Student: A single lysine, near the start of a helix, draws contacts from both chains of this antibody. It belongs to a bacterial target, the ribosomal subunit interface protein from Bacteroidota. Here are the sequences.
Target: MEKFNLNIKYNKQNLALEVKEYLHHSHQRCKIEVFQDEKLLVSFNPDDHETLSVCQNPAQLDNKLVHLIADKIEEKIDLLG
Starting antibody, VH and VL: VH: QVQLQESGPGLVAPSQSLSITCTVSGFSLTEDAVNWVRQPPGKGLEWLGMILWDGSTYYNSALKSRLSISKDNSKSQVFLKMNSLHTDDTARYYCAREAVNVMDYWGQGTTLTVSS VL: DIVLTQSPASLSASVGETVTITCRASGNIGTDLAWYQQKQGKSPQLLVYYARYLDDGVPSRFSGSGSGTQYSLKINSLQPDDFGSYYCQHSYEEPYTFGGGTKLEIK

In silico complex, binder last:
Amino acid sequence: MEKFNLNIKYNKQNLALEVKEYLHHSHQRCKIEVFQDEKLLVSFNPDDHETLSVCQNPAQLDNKLVHLIADKIEEKIDLLG
Amino acid sequence: QVQLQESGPGLVAPSQSLSITCTVSGFSLTEDAVNWVRQPPGKGLEWLGMILWDGSTYYNSALKSRLSISKDNSKSQVFLKMNSLHTDDTARYYCAREAVNVMDYWGQGTTLTVSS
Amino acid sequence: DIVLTQSPASLSASVGETVTITCRASGNIGTDLAWYQQKQGKSPQLLVYYARYLDDGVPSRFSGSGSGTQYSLKINSLQPDDFGSYYCQHSYEEPYTFGGGTKLEIK
């Protein structure tokens, strides 16, 4: 398991997040989990197009915010390797 | 149901000032930004400026000296003021909500005609 | 200020054709680009955000792509309801700017 901090900026606000990336596939756990203050907000799996697809959205975040988070994670990680 | 409605004077003489009000509902001005955009007849869209949740403002570089944006969070109103009007300021003026860096809801716009 | 250059300024196409509109930025804006559709006499409507995501209710025959300085909006199987003007816009930094627009006329 690897983890890193991610700071999402929008409308001049900051959203400080912790991202956990798991190295193996699991039908019961998504490969990438995103936390705020130790609470799971949203999770992702890689898709066939080298991008992230929403796995779970327990915080019920708006799709635009979810997609912004996914884009910023994709900038930091290599989904191929 | 997010809604924005612009209200303005319609016709103004050159050298006078414009004041347009954007009344919003379905979201809070303490959470989302509002942008102002205008469109001269038959022409493209021109960004005028914005006001953020915390009251910070940003303006079109060419128009900055003539523009002022303010808001009243409790009345759900955003105000656009423009001084020293020219006939070139004739346009339809829109307000639009910005959430997560995207203008996702627009008002229907109000037309300003600057004519002697 | 970042300048967005749209191409073409206007185009005519038949129903069923595929068209592509391009937007070029004068500096790197990453994926902070949106596309708006404006039908005659109406307000602009969000079509695509973050260069590639479709807004709710937008038909899947629309697609956006690009990053950095080069962006495209593609419309497959053009329908009569698609005519109007299309604008790109960046939110990378203030001031925001729009492209000059592309007028799409259906023959």
Which lysine is it, and what surrounds it?

Tutor: It is K64. I'll write binder residues with H: or L:, numbered sequentially along each chain, and leave target residues bare. In the starting design, L:D55 forms a salt bridge with K64, while H:V100, H:V102, L:Y49 and L:Y50 pack against it. Nearby, K12 pairs with L:E94, and the acids D71 and E74 pair with L:R52. Every structure and every change in binding discussed here is a computer prediction; nothing was measured in a lab.

Student: Start with a pair, then: H:E31→Q in CDR-H1 and L:D55→Y in CDR-L2. What happens?

Tutor: Computed binding hardly moves, so the starting design remains the baseline. H:E31 bonds to Q13 through its backbone, and glutamine keeps that bond. L:Y55 loses the salt bridge and makes only slight contact with K64. H:D104 now packs on K64, but H:R97 brings a like charge near it. The contacts don't show clearly why the sum comes out even.

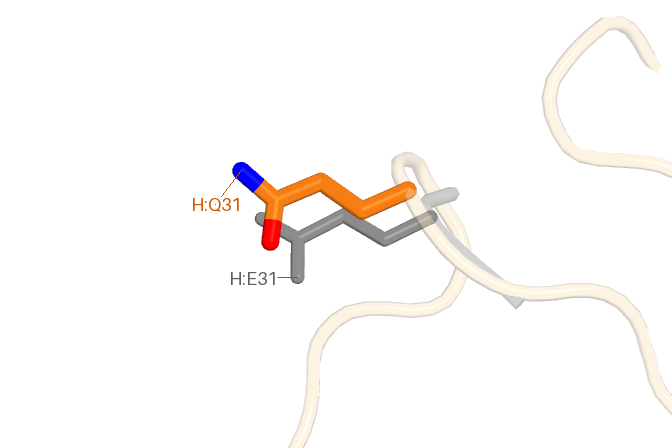
H:E31→Q, with the old side chain in gray and the new one in orange; target residues would be blue, but none is close enough to be drawn. Throughout, dashed lines are the polar contacts of just the one model drawn; the text follows the consensus of the predictions, so the two can differ.

Student: Next is L:Y49→F, a framework position beside CDR-L2. It removes just one hydroxyl. Does that matter?

Tutor: It is predicted to weaken binding greatly, and the baseline stays. L:Y49 packs on K64 and H67 and also hydrogen-bonds to H67. Phenylalanine cannot make that bond, which probably contributes to the drop. The model finds no reliable placement for the new design, so its contacts can't be read.

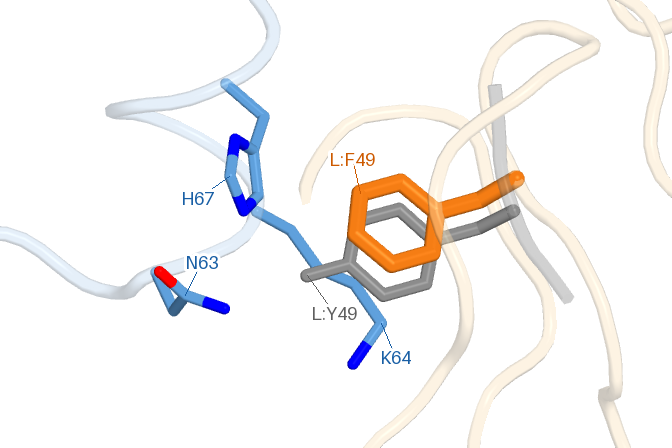
L:Y49→F near target residues N63, K64 and H67.

Student: Now two CDR-L2 replacements together: L:Y50→F and L:Y53→R.

Tutor: This design ranks higher and becomes the baseline. L:Y50 used its side chain to bond to the backbone of K64; L:F50 gives that up but still packs on H67 and L68. L:R53 keeps its packing on H67 and exchanges a hydrogen bond to D71 for a salt bridge. That opposite-charge pairing may account for some of the gain, though the pair can't be split here. There are costs too: H:W53 loses its bond to the backbone of N11, and L:Y49 its packing on H67.

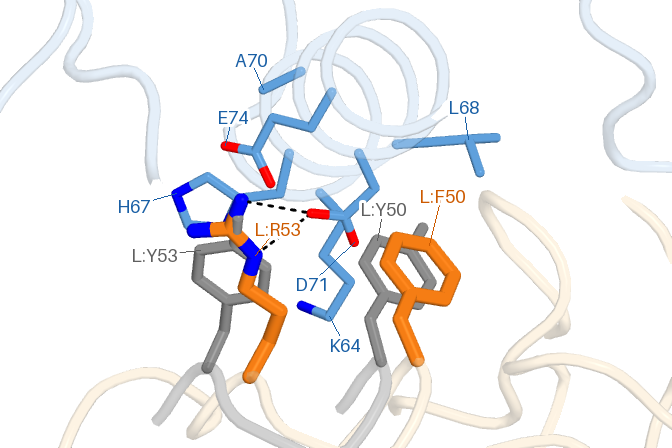
L:Y50→F and L:Y53→R near target residues K64, H67, L68, D71 and E74.

Student: What about H:A33→Y in CDR-H1, with L:R52→S and L:D56→L in CDR-L2?

Tutor: Computed binding goes down sharply, and the baseline holds. H:A33 had no steady contact and L:D56 only grazed N63, but L:R52 held D71 and E74 by salt bridges. Serine has no charge to replace them, a plausible part of the loss. With three changes and no dependable pose, none can be singled out.

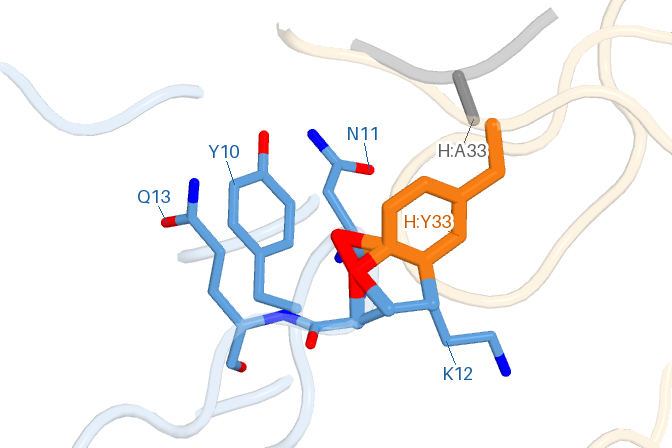
H:A33→Y near target residues Y10, N11, K12 and Q13.

Student: Another three: H:A99→W and H:V102→P in CDR-H3, and L:S91→I in CDR-L3.

Tutor: The design ranks far lower, so the baseline is unchanged. H:V102 packs on K64, whereas H:A99 and L:S91 make only marginal contact with N11 and K12. Tryptophan is much bulkier than alanine and may not fit, but the model offers no trustworthy pose, and blame can't be divided among the three.

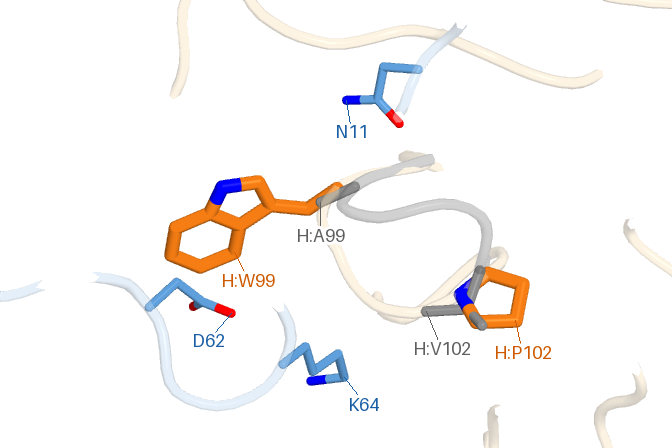
H:A99→W and H:V102→P, laid onto the earlier design's pose, near target residues N11, D62 and K64.

Student: Then H:Y58→A in CDR-H2, H:A99→S in CDR-H3 and L:E94→D in CDR-L3.

Tutor: Together they are predicted to strengthen binding, and all three enter the baseline. The contacts explain little of it. H:58 has no steady contact before or after, and H:99 only brushes N11 either way. L:D94, one carbon shorter than glutamate, keeps the salt bridge with K12, while L:Y96 loses a hydrogen bond to K12.

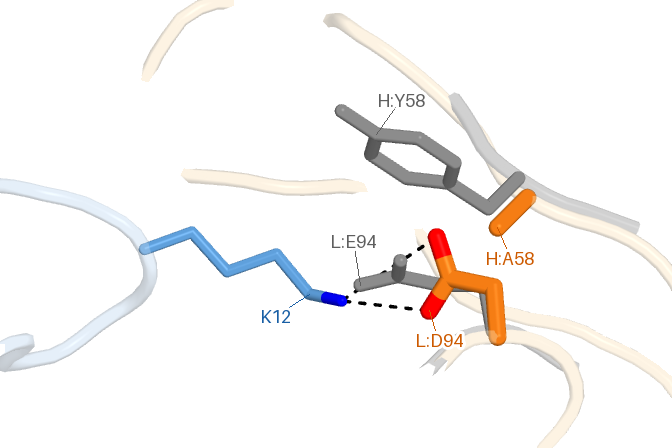
L:E94→D and H:Y58→A near target residue K12.

Student: H:V102→W, on its own, puts a large aromatic in CDR-H3. How does it fare?

Tutor: It is expected to reduce affinity severely; the baseline keeps valine. H:V102 packs on K64, and tryptophan is probably too large for that spot. No confident arrangement emerges for the new side chain.

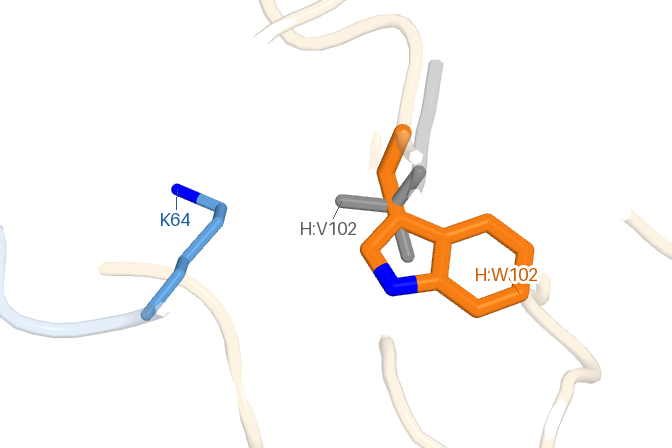
H:V102→W near target residue K64.

Student: Next, L:R53→K in CDR-L2 with L:D94→Y in CDR-L3. The first keeps a positive charge, and the second removes a negative one.

Tutor: Computed binding falls a long way, and the baseline stays. L:R53 packs on H67 and pairs with D71; L:D94 pairs with K12. Tyrosine can't offer K12 a negative charge, which may be part of the problem. The pose is unreliable, and the two effects can't be separated.

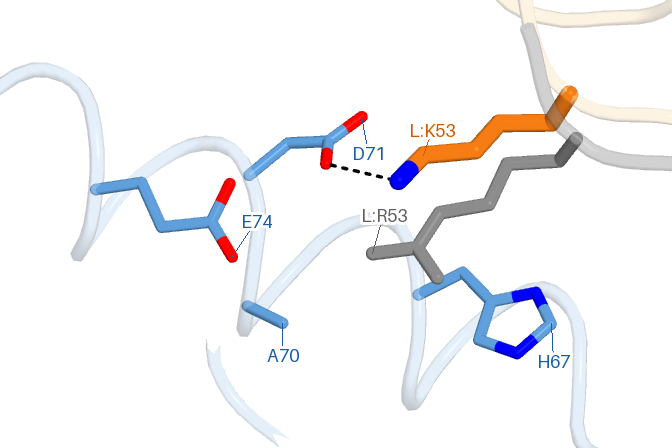
L:R53→K near target residues H67, A70, D71 and E74.

Student: Back to CDR-H1, with H:E31→T alone.

Tutor: There is no real change in predicted binding, so the baseline is kept. H:E31 now only grazes N11, and threonine has no steady contact. Little was at stake in this side chain, it seems.

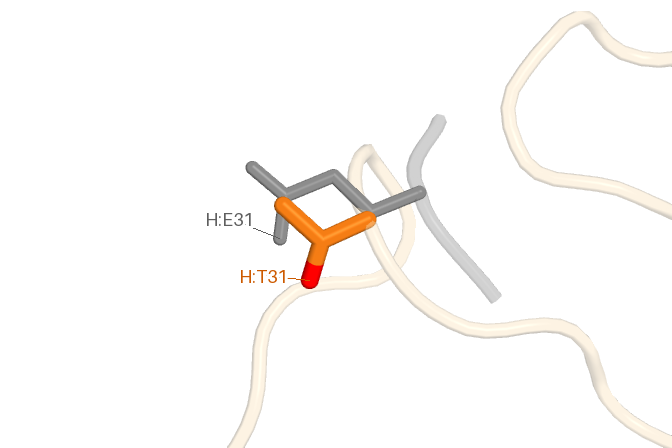
H:E31→T, with no target residue close enough to be drawn.

Student: And H:E31→K together with L:Y49→F?

Tutor: The design ranks lower, and the baseline survives. H:K31 makes only slight contact with N11 and Q13. L:F49 packs on K64 and H67 but loses the tyrosine's hydrogen bond to H67. L:R53 gains a bond to H67, yet that doesn't rescue the ranking. The missing hydroxyl is again a likely contributor, although lysine's share is unknown.

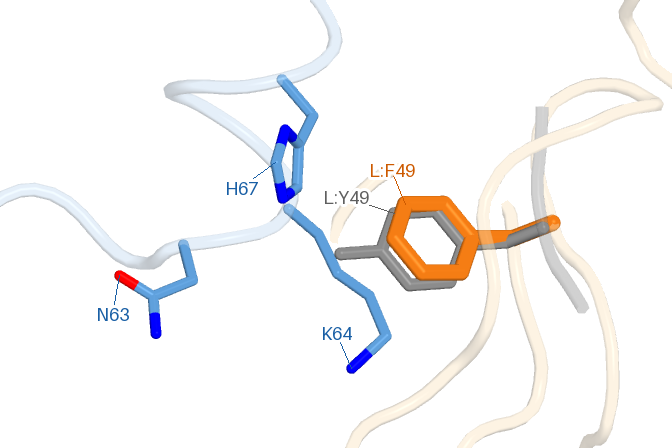
L:Y49→F near target residues N63, K64 and H67.

Student: Now H:A33→L alone, in CDR-H1.

Tutor: Binding is predicted to strengthen, and leucine joins the baseline. Alanine made no steady contact here; leucine packs on N11 and K12. Its larger nonpolar surface probably helps. L:Y96 also regains its hydrogen bond to K12.

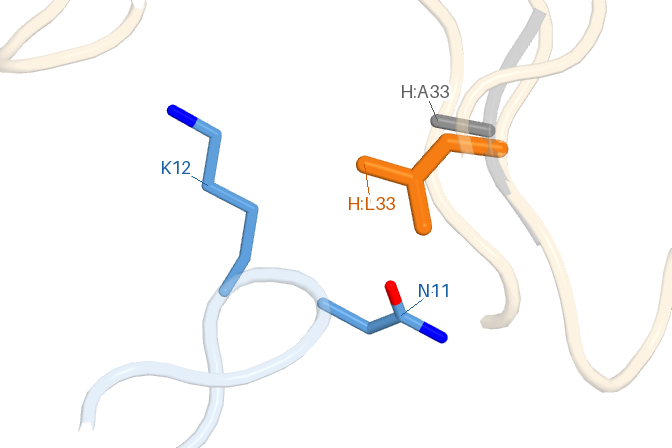
H:A33→L near target residues N11 and K12.

Student: L:R53→Q in CDR-L2 keeps a polar side chain without the charge. Is that enough?

Tutor: Apparently not: computed binding drops steeply, and arginine stays in the baseline. Glutamine still packs on H67 but loses the salt bridge with D71, the likeliest reason. L:Y49 gains packing on H67, while H:V102 loses its packing on K64.

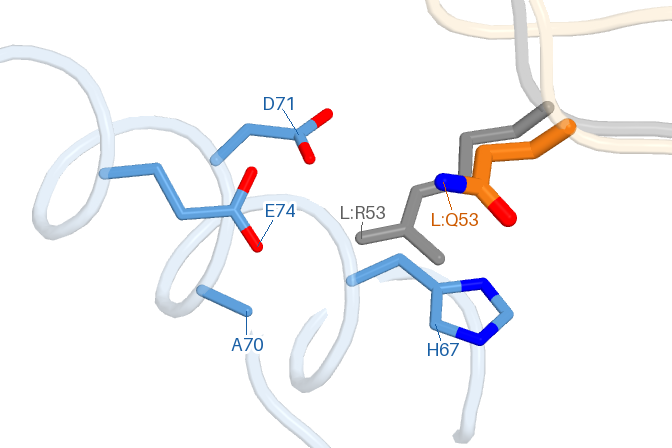
L:R53→Q near target residues H67, A70, D71 and E74.

Student: Try L:D55→N in CDR-L2 with L:Y96→R in CDR-L3.

Tutor: This pair is expected to reduce affinity, so the baseline remains. L:N55 replaces the salt bridge to K64 with a hydrogen bond. L:Y96 both packs on and bonds to K12, whereas arginine sets a positive charge near that lysine. Repulsion there is a reasonable suspect, not an isolated cause.

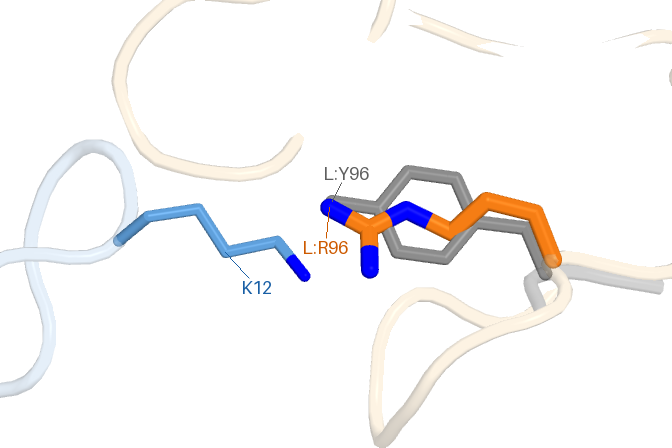
L:Y96→R near target residue K12.

Student: H:V100→L in CDR-H3 looks conservative. It comes with L:D56→S in CDR-L2.

Tutor: Even so, the design ranks far lower, and the baseline is unchanged. H:L100 keeps valine's packing on Y10, K64 and L65 and its backbone bond to N11, and adds packing on D62. L:D56 merely touched N63, and serine has no steady contact. These contacts don't explain the fall.

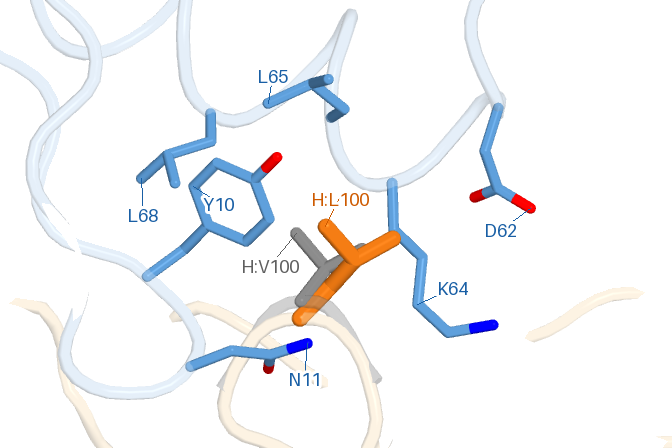
H:V100→L near target residues Y10, N11, D62, K64, L65 and L68.

Student: Next come H:E31→S in CDR-H1 and L:D55→Q in CDR-L2.

Tutor: Predicted binding is essentially level, and the baseline stays put. H:S31 keeps the backbone hydrogen bond to N11. L:Q55 exchanges its salt bridge with K64 for a hydrogen bond, so some polar contact survives.

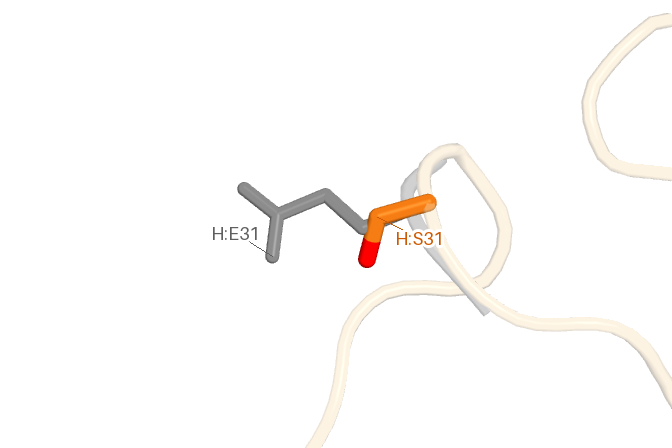
H:E31→S, with no target residue close enough to be drawn.

Student: And H:V102→K in CDR-H3 with L:D94→P in CDR-L3?

Tutor: Computed binding collapses, and the baseline is retained. Valine packed on K64, and L:D94 paired with K12. Lysine brings a like charge towards K64, and proline removes the acid facing K12, so lost charge matching is a fair inference. The pose is not dependable, and the shares are unknown.

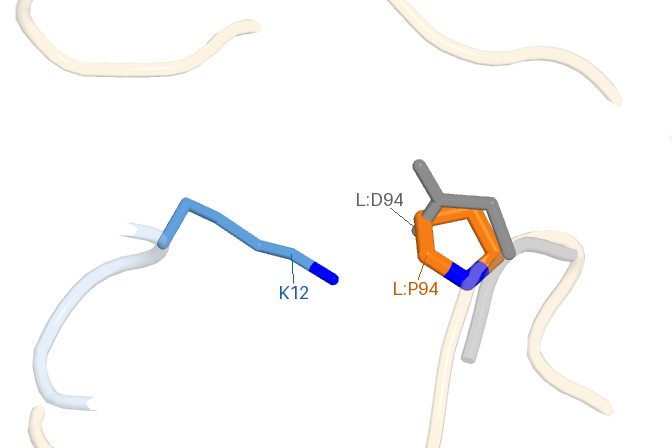
L:D94→P, laid onto the earlier design's pose, near target residue K12.

Student: Which design comes out best overall?

Tutor: The baseline carrying H:A33→L, H:Y58→A, H:A99→S, L:Y50→F, L:Y53→R and L:E94→D. It ranks far higher than the start, with moderate confidence in its predicted interface.
Best design, VH and VL: VH: QVQLQESGPGLVAPSQSLSITCTVSGFSLTEDLVNWVRQPPGKGLEWLGMILWDGSTAYNSALKSRLSISKDNSKSQVFLKMNSLHTDDTARYYCARESVNVMDYWGQGTTLTVSS VL: DIVLTQSPASLSASVGETVTITCRASGNIGTDLAWYQQKQGKSPQLLVYFARRLDDGVPSRFSGSGSGTQYSLKINSLQPDDFGSYYCQHSYEDPYTFGGGTKLEIK

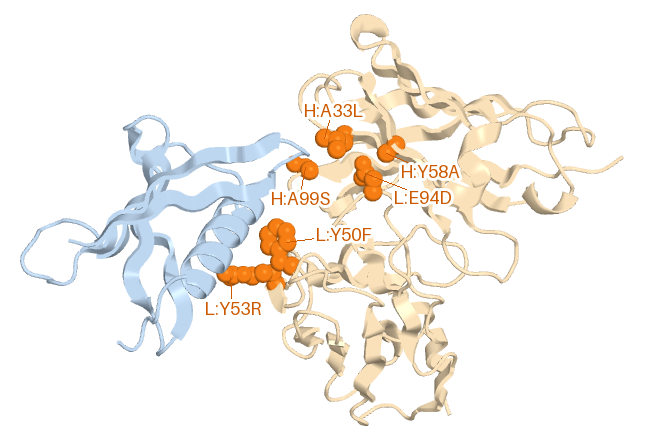
The whole complex, with the target in pale blue, the binder in pale orange and the side chains that differ from the start as orange spheres.

Student: So what does this target want from a binder?

Tutor: The predictions favor matching its charges. Towards D71, arginine at L:53 is the best supported choice, since glutamine alone costs a great deal; L:R52 also pairs with D71 and E74. Towards K12, they favor a short acid at L:94 and tyrosine at L:96, with leucine at H:33 adding nonpolar contact. Tyrosine at L:49 is worth keeping for its bond to H67.

Around K64, a small nonpolar side chain suits H:102, where tryptophan alone does badly. Valine at H:100 also looks safer than leucine, though that test included a second change. H:31 tolerates several polar residues, and L:55 seems forgiving, as its salt bridge can go without a clear penalty in two paired tests.

What to avoid is extra positive charge near K12 or K64, and bulk at H:102. The advice on L:94, L:96 and L:52 rests partly on combined replacements, so it is less certain. Whether any of these designs really binds remains unknown.